Mutations at the interface between a nanobody and a bacterial cupin

The target is a bacterial cupin type-2 domain-containing protein: MQKSKVLKPNEINWEPHPQLANAKVAYLLSNRDEKVDVTCLLVHLPAGTQVEKHTHENSDDIVYVLKGKGKMWIDQVGDVPMVEGTFIRIPKGVLHQPRHIEEDLIAYDVFYPFLA

The binder is a nanobody, numbered here sequentially along its chain, and it starts as: QVQLQESGGGLVQAGGSLRLSCAKSGRTSGIKTMGWFRQAPGKEREFVAAIGLLLGWANYADSVKGRFTILRDKGMNTAYLQMNSLEPEDTAVYYCAASYKGTIRTPGGLFWGQGTQVTVSS

In silico complex, binder last:
Amino acid sequence: MQKSKVLKPNEINWEPHPQLANAKVAYLLSNRDEKVDVTCLLVHLPAGTQVEKHTHENSDDIVYVLKGKGKMWIDQVGDVPMVEGTFIRIPKGVLHQPRHIEEDLIAYDVFYPFLA
Amino acid sequence: QVQLQESGGGLVQAGGSLRLSCAKSGRTSGIKTMGWFRQAPGKEREFVAAIGLLLGWANYADSVKGRFTILRDKGMNTAYLQMNSLEPEDTAVYYCAASYKGTIRTPGGLFWGQGTQVTVSS
């Protein structure tokens, strides 16, 4: 039986984003650290961050925007706003791109099955 | 130095499938991205696909999109290229590539394997 995990705000560890200069991620729950089947992280995209179009081949990408302003382009959908409270689910293999990051964006990001 | 070893190449009929593997070894710390390029006779080496090892960001050349899938193992030491619906135009030497950068798009600044031949017959 795995243990419950609680992180207080001051225990969240921000690391450099592995793909994007100046962006940060914080791993809240992961296969890397806890051997669970999901990745839960926070992402911080500074205003003006450029992100290339990409896919995740084996995982859904689930995004809940906590703060900031930008857009998410999604193949066959187009641009959708990313503002506080926006929920987005992007299926595996679907091309997408965060763009027009006007204000520092902080989002809760879940990958199922896990990425990290 | 990081070392890359490809496997899985060979001869296949048009419409068929192959799966290439590339394992990294040696000094692998800090490698963020793995990918595949290919080179047909008389042509320049061209990008095929890349995957970010930690967050699984995958990118493809337009010519292979929908037919090829790049994957990596959970240990993040091996990248795979699943090639479906192969055409004679896919015939090439396929090179595994690795980078300390978050993306791979062009040949410059990459670490390379020795290549594996893929031949697609009509």

The site is made mostly of target loops: His17 to Leu20, Val51 to Asn58, and the C-terminal stretch from Phe114 to Ala116. The nanobody meets them chiefly through CDR2. Its Leu54 and Leu55 rest on target Pro18, and its Trp57 lies against target His17, Gln19, Leu20, Val51, His54 and His56. The backbone of binder Leu55 hydrogen-bonds to target His56, and binder Ala58 pairs with target Thr55, main chain to main chain.

Around this, framework residues Tyr60, Thr69 and Leu71 gather at target Glu57, while Arg72 and Lys74 reach the target's C-terminus. From CDR3, Gly102 makes a backbone hydrogen bond to target Gln19, and Arg105 forms a salt bridge with target Glu52.

All structures and outcomes here are computed predictions, untested by experiment. Each variant carries a mutation in the nanobody and is compared with the reference, the best design up to that point.

Gly56→Asp, in CDR2, lowers predicted affinity relative to the starting design. The glycine only grazes target Thr55, His56 and Leu115, and with aspartate the complex cannot be modelled reliably. A charged side chain may be hard to accommodate so near the target surface, where it would have to shed water.

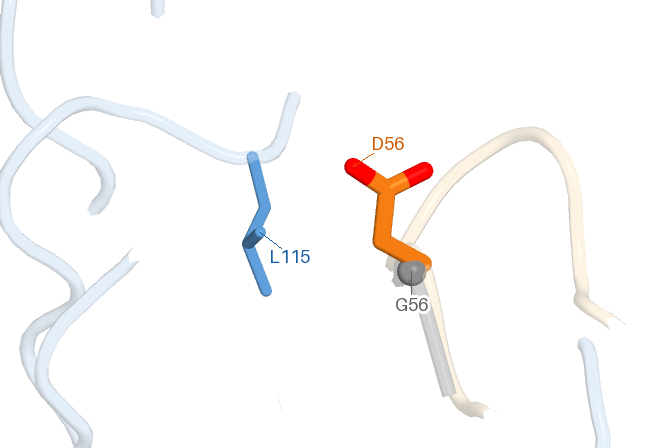
Gly56→Asp beside target Leu115, with the old side chain in gray, the new one in orange and target residues in blue. Only one of the repeated predictions is pictured each time, with dashes for its possible hydrogen bonds; the discussion ignores those that don't recur across predictions.

Gly52→Glu, also in CDR2, is predicted to destabilize the complex. Gly52 makes only a glancing contact with target Gln19, and the variant has no dependable binding geometry. Possibly there is too little room for glutamate, or the loop needs the backbone freedom of glycine.

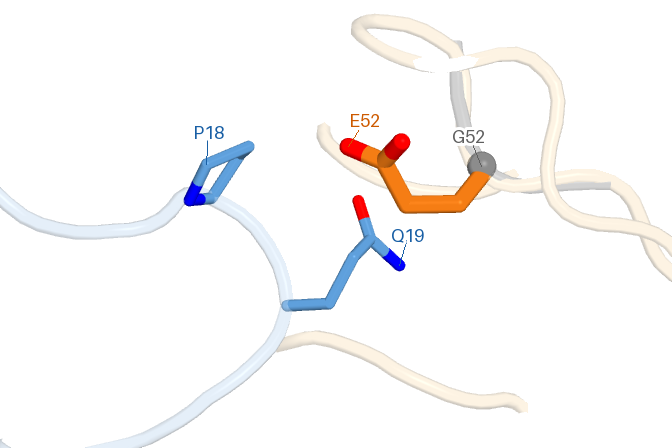
Gly52→Glu, laid onto the reference pose, with target Pro18 and Gln19.

With Leu55→Lys in CDR2, predicted affinity is lower. Leucine lays a nonpolar surface against the ring of target Pro18 while its backbone bonds to target His56. The lysine variant cannot be placed with confidence, but a charged amine is plausibly a poor substitute in such a contact.

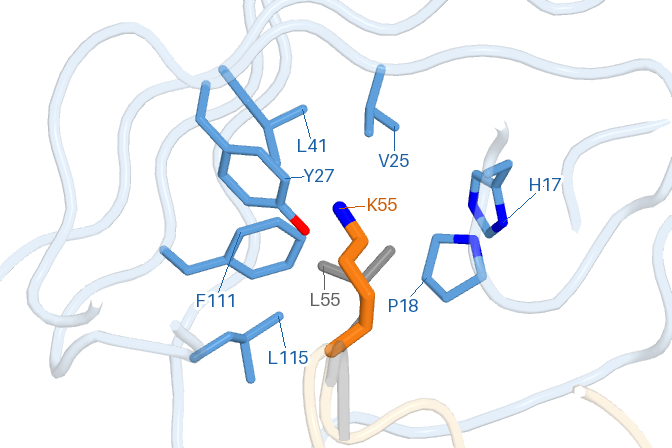
Leu55→Lys among target His17, Pro18, Tyr27, Leu41 and Leu115.

In CDR3, Arg105→His leaves predicted affinity about the same. The salt bridge to target Glu52 gives way to a hydrogen bond and packing against that same glutamate, and binder Asn59 loses its hydrogen bond to the backbone of target Lys53. A polar contact with Glu52 can apparently stand in for the ion pair. With nothing gained, the reference keeps arginine.

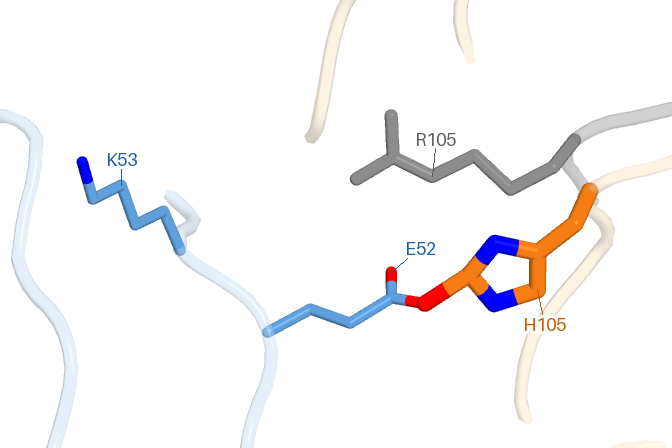
Arg105→His with target Glu52 and Lys53.

Arg105→Tyr is predicted to destabilize the complex. Tyrosine cannot form the salt bridge with target Glu52, and the model is too uncertain to show what it does instead. Since histidine is tolerated, loss of charge is probably not the whole explanation; the larger ring may be unable to bring its polar group to the glutamate.

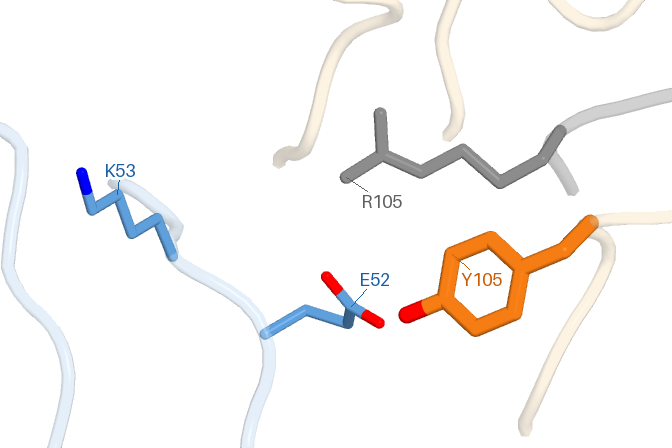
Arg105→Tyr beside target Glu52 and Lys53.

Back in CDR2, Trp57→Ile gives lower predicted affinity. The indole spans the target loop carrying His17, Gln19 and Leu20 and the one carrying Val51, His54 and His56. No trustworthy arrangement emerges with isoleucine, which is probably too short to bridge those loops as a broad, flat ring does.

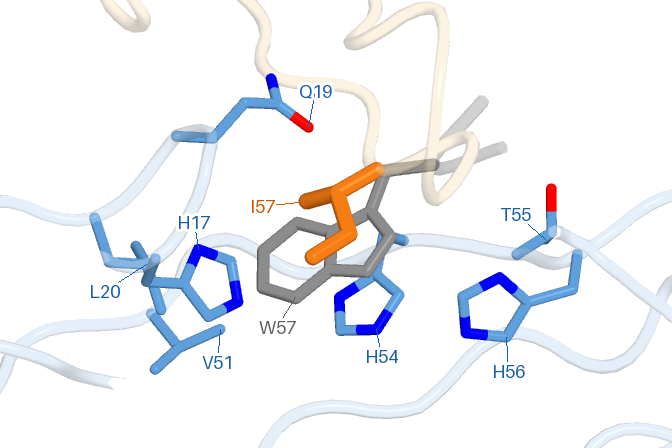
Trp57→Ile with target His17, Gln19, Leu20, Val51, His54 and His56.

Leu54→Phe, in CDR2, makes no appreciable difference to predicted affinity. Leucine touches target Pro18, Tyr27 and Ala116, whereas phenylalanine keeps only Pro18. Aromatic rings often sit well against proline, which may offset the lost contacts in this setting. The mutation is not carried forward.

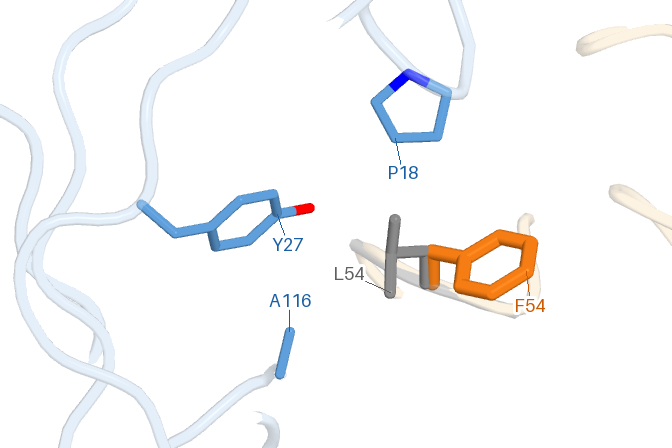
Leu54→Phe with target Pro18, Tyr27 and Ala116.

Leu55→Ile lowers predicted affinity. The variant's position on the target is uncertain, so we cannot tell whether the packing on target Pro18 or the backbone bond to target His56 survives. Isoleucine matches leucine in size and is just as nonpolar, but it branches next to the backbone, which suggests that shape matters here.

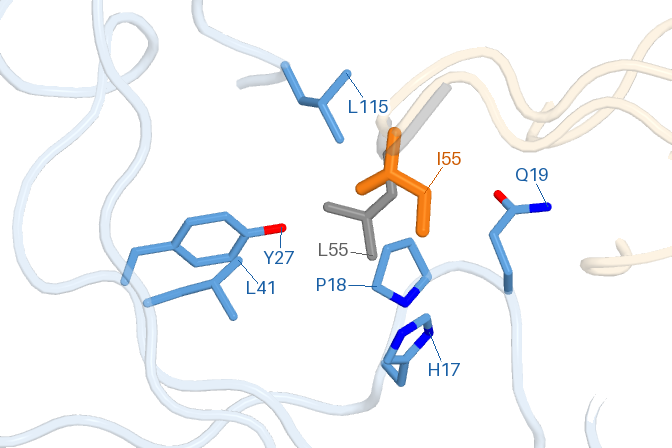
Leu55→Ile among target His17, Pro18, Gln19, Tyr27, Leu41 and Leu115.

The CDR1 mutation Thr33→Glu is predicted to destabilize the complex. Threonine merely brushes target Gln19, and the glutamate variant yields no reliable model of the interface. So slight a contact does not explain the result.

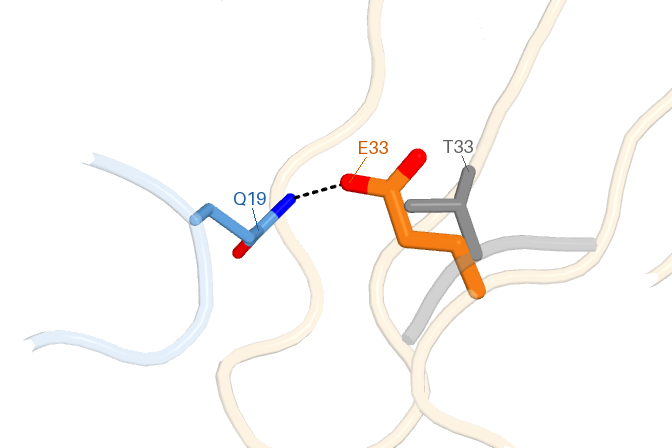
Thr33→Glu near target Gln19.

For Gly56→Leu, predicted affinity is lower, and the starting design remains the reference. Where glycine skims target Thr55, His56 and Leu115, leucine leaves the binding mode unresolved. A nonpolar side chain has now fared like the charged aspartate, so limited room is a likelier common cause than charge.

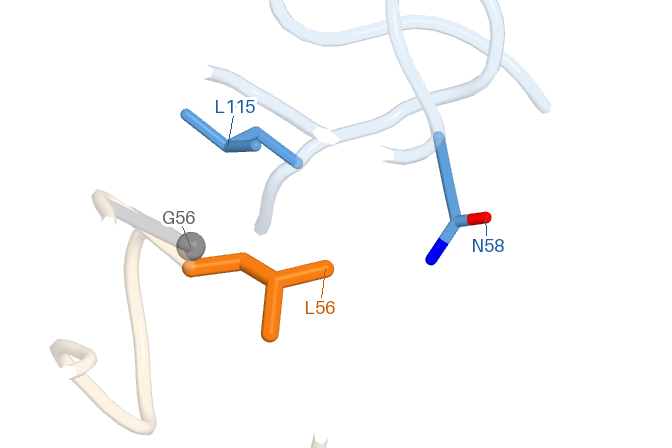
Gly56→Leu with target Asn58 and Leu115.

Asn59→Thr, in CDR2, makes predicted affinity much higher. Asparagine hydrogen-bonds to the backbone of target Lys53; threonine instead packs against the target residues on either side, Glu52 and His54. An exposed hydrogen bond often earns little because water competes for both partners, and the compact, branched threonine may fit this stretch more snugly, with less flexibility to lose. This variant becomes the reference.

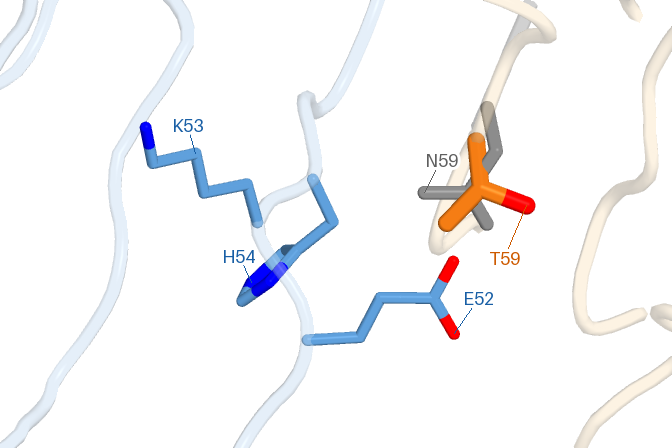
Asn59→Thr with target Glu52, Lys53 and His54.

Added to Thr59, Gly56→Ala is predicted to stabilize the complex further. Alanine touches target Thr55, His56 and Leu115 as lightly as glycine does, and binder Trp57 loses its contact with target His56, so the contacts do not account for the gain. A methyl group may steady the loop while fitting a space too tight for aspartate or leucine, although those were tried before Thr59 was present. The reference now carries both Ala56 and Thr59.

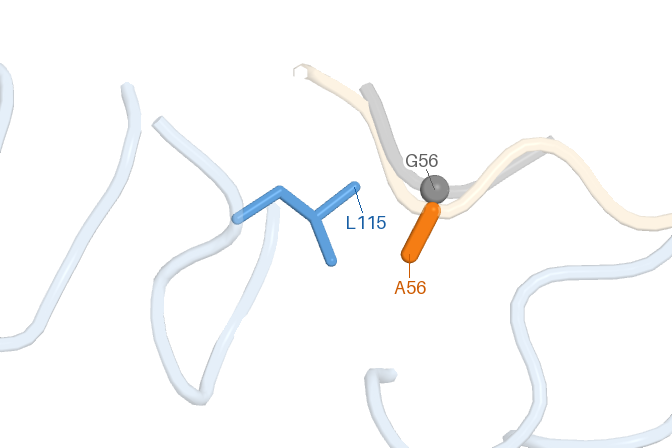
Gly56→Ala beside target Leu115.

Against this new reference, Leu55→Ser gives much lower predicted affinity. The backbone bond to target His56 persists, but serine contacts target Gln19 instead of Pro18. Binder Leu54 also loses target Ala116, while binder Trp57 regains target His56. The backbone bond appears insufficient without leucine's nonpolar bulk, which may also help position its neighbour.

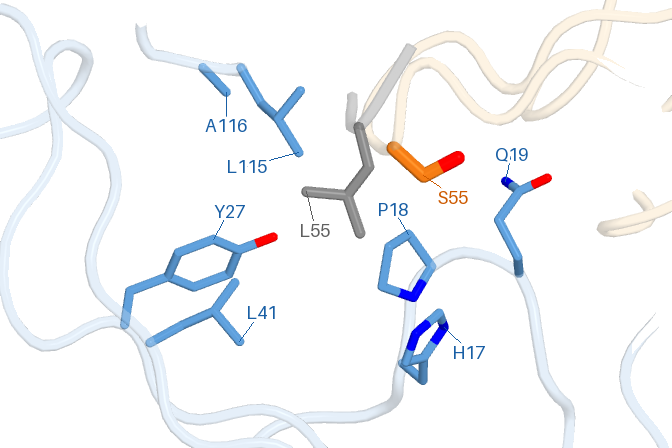
Leu55→Ser with target residues including Pro18, Gln19, Leu115 and Ala116.

Leu55→Tyr is predicted to destabilize the complex severely. Tyrosine keeps the contact with target Pro18 and the backbone bond to His56, adds packing on target His17 and Leu115, and hydrogen-bonds to target Tyr27. Binder Trp57 and Ala58 also pick up target His56 and Glu57, respectively. However, binder Arg72 loses its hydrogen bond to the backbone of target Leu115. The larger ring may be crowding the target's C-terminus; in any case, more contacts need not mean a better fit.

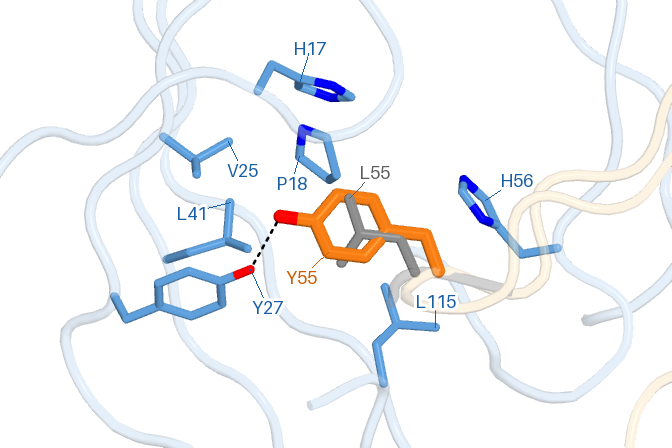
Leu55→Tyr among target His17, Pro18, Tyr27, His56 and Leu115.

Leu54→Phe, now alongside Ala56 and Thr59, lowers predicted affinity. In this reference leucine lies against target Pro18 and Ala116, and phenylalanine again retains only Pro18. Binder Trp57 gains a hydrogen bond to target His54, evidently without making up the difference. The contacts do not show why a previously neutral swap now costs something, but its effect seems to depend on the rest of CDR2.

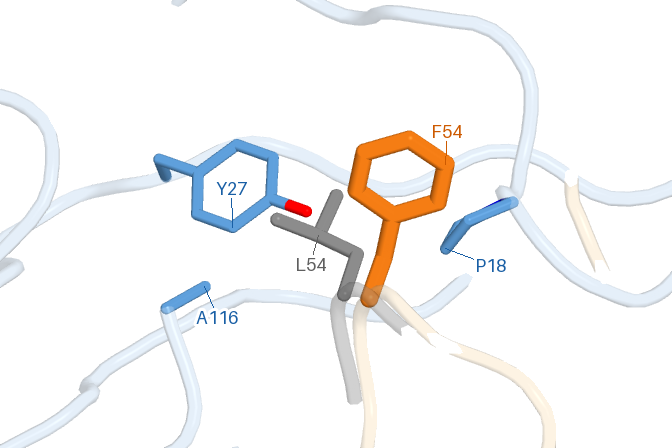
Leu54→Phe beside target Pro18, Tyr27 and Ala116.

With Trp57→Thr, predicted affinity is lower. Tryptophan covers target His17, Gln19, Leu20, Val51 and His54, while threonine reaches only His54. Together with the isoleucine result, this suggests that the position needs a side chain large enough to engage both target loops.

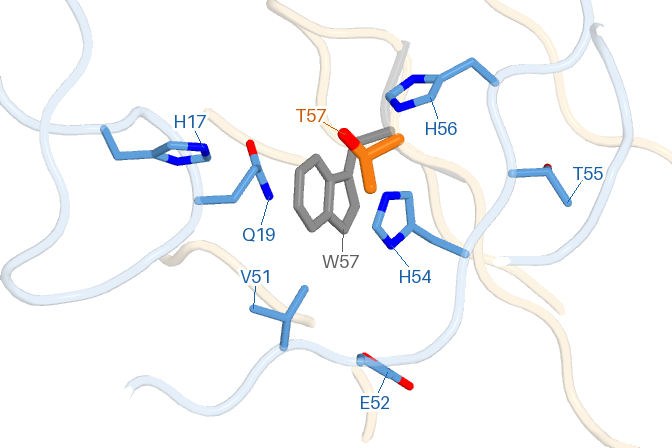
Trp57→Thr with target His17, Gln19, Val51, His54 and His56.

Leu55→Arg is predicted to destabilize the complex greatly. It removes the leucine that rests on target Pro18, and no credible docked structure results. As with lysine, a long, charged side chain seems ill suited to a spot that favors a compact, nonpolar one.

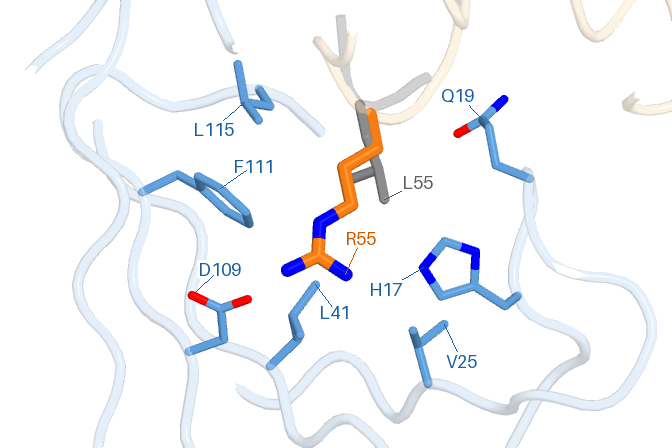
Leu55→Arg, laid onto the reference pose, with target His17, Val25, Leu41, Asp109, Phe111 and Leu115.

Leu55→Ile, repeated with Ala56 and Thr59 in place, gives much lower predicted affinity. Isoleucine keeps the packing on target Pro18 and the backbone bond to target His56, and it also touches target Gln19 and Leu115. These contacts do not explain so large a loss. Branching beside the backbone may strain the loop or seat it less well, consistent with isoleucine doing poorly in both backgrounds.

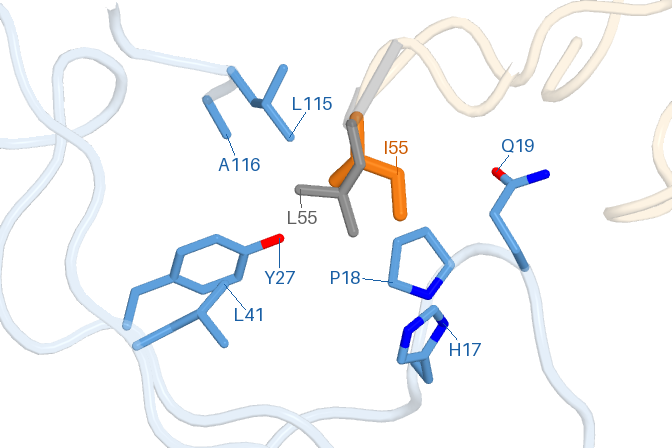
Leu55→Ile with target residues including Pro18, Gln19, Tyr27 and Leu115.

The best design overall carries Asn59→Thr and Gly56→Ala, with much higher predicted affinity than the start and a confidently modelled interface: QVQLQESGGGLVQAGGSLRLSCAKSGRTSGIKTMGWFRQAPGKEREFVAAIGLLLAWATYADSVKGRFTILRDKGMNTAYLQMNSLEPEDTAVYYCAASYKGTIRTPGGLFWGQGTQVTVSS

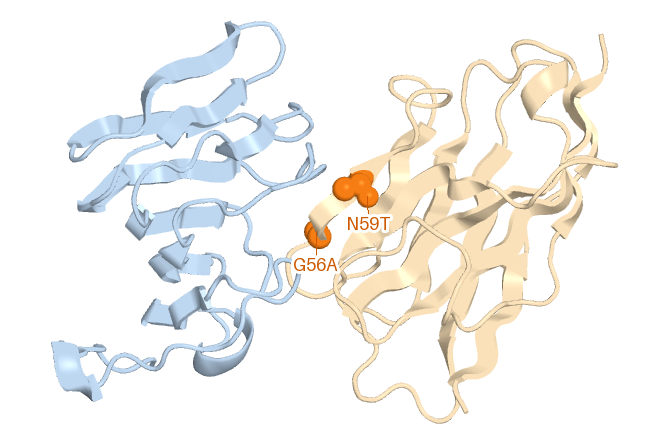
The final complex, with the target in pale blue, the nanobody in pale orange and its Ala56 and Thr59 side chains as orange spheres.

Against this target, the predictions favor a closely fitted CDR2. Binder position 55 is best served by leucine, lying on target Pro18 with its backbone bonded to target His56. Position 57 favors the broad ring of tryptophan between the target loops, and position 54 favors leucine against target Pro18 and Ala116, with phenylalanine at best neutral. Beside the main-chain bond from binder Ala58 to target Thr55, threonine at 59 brings the largest predicted gain, packing on target Glu52 and His54. Binder position 56 should stay small, with alanine preferred to glycine.

At the periphery, binder position 105 favors a polar partner for target Glu52, either arginine or, in the starting background, histidine. The framework also takes part, with Tyr60, Thr69 and Leu71 at target Glu57, Lys65 on target Leu95, Arg72 at the backbone of target Leu115 and Lys74 on target Phe114, though no variant tests their importance.

In the nanobody, the predictions argue against aspartate or leucine at 56, glutamate at 33 or 52, tyrosine at 105 and smaller side chains at 57. Above all, they argue against replacing Leu55, where smaller, larger, positively charged and differently branched side chains all lower predicted affinity, even when they add contacts.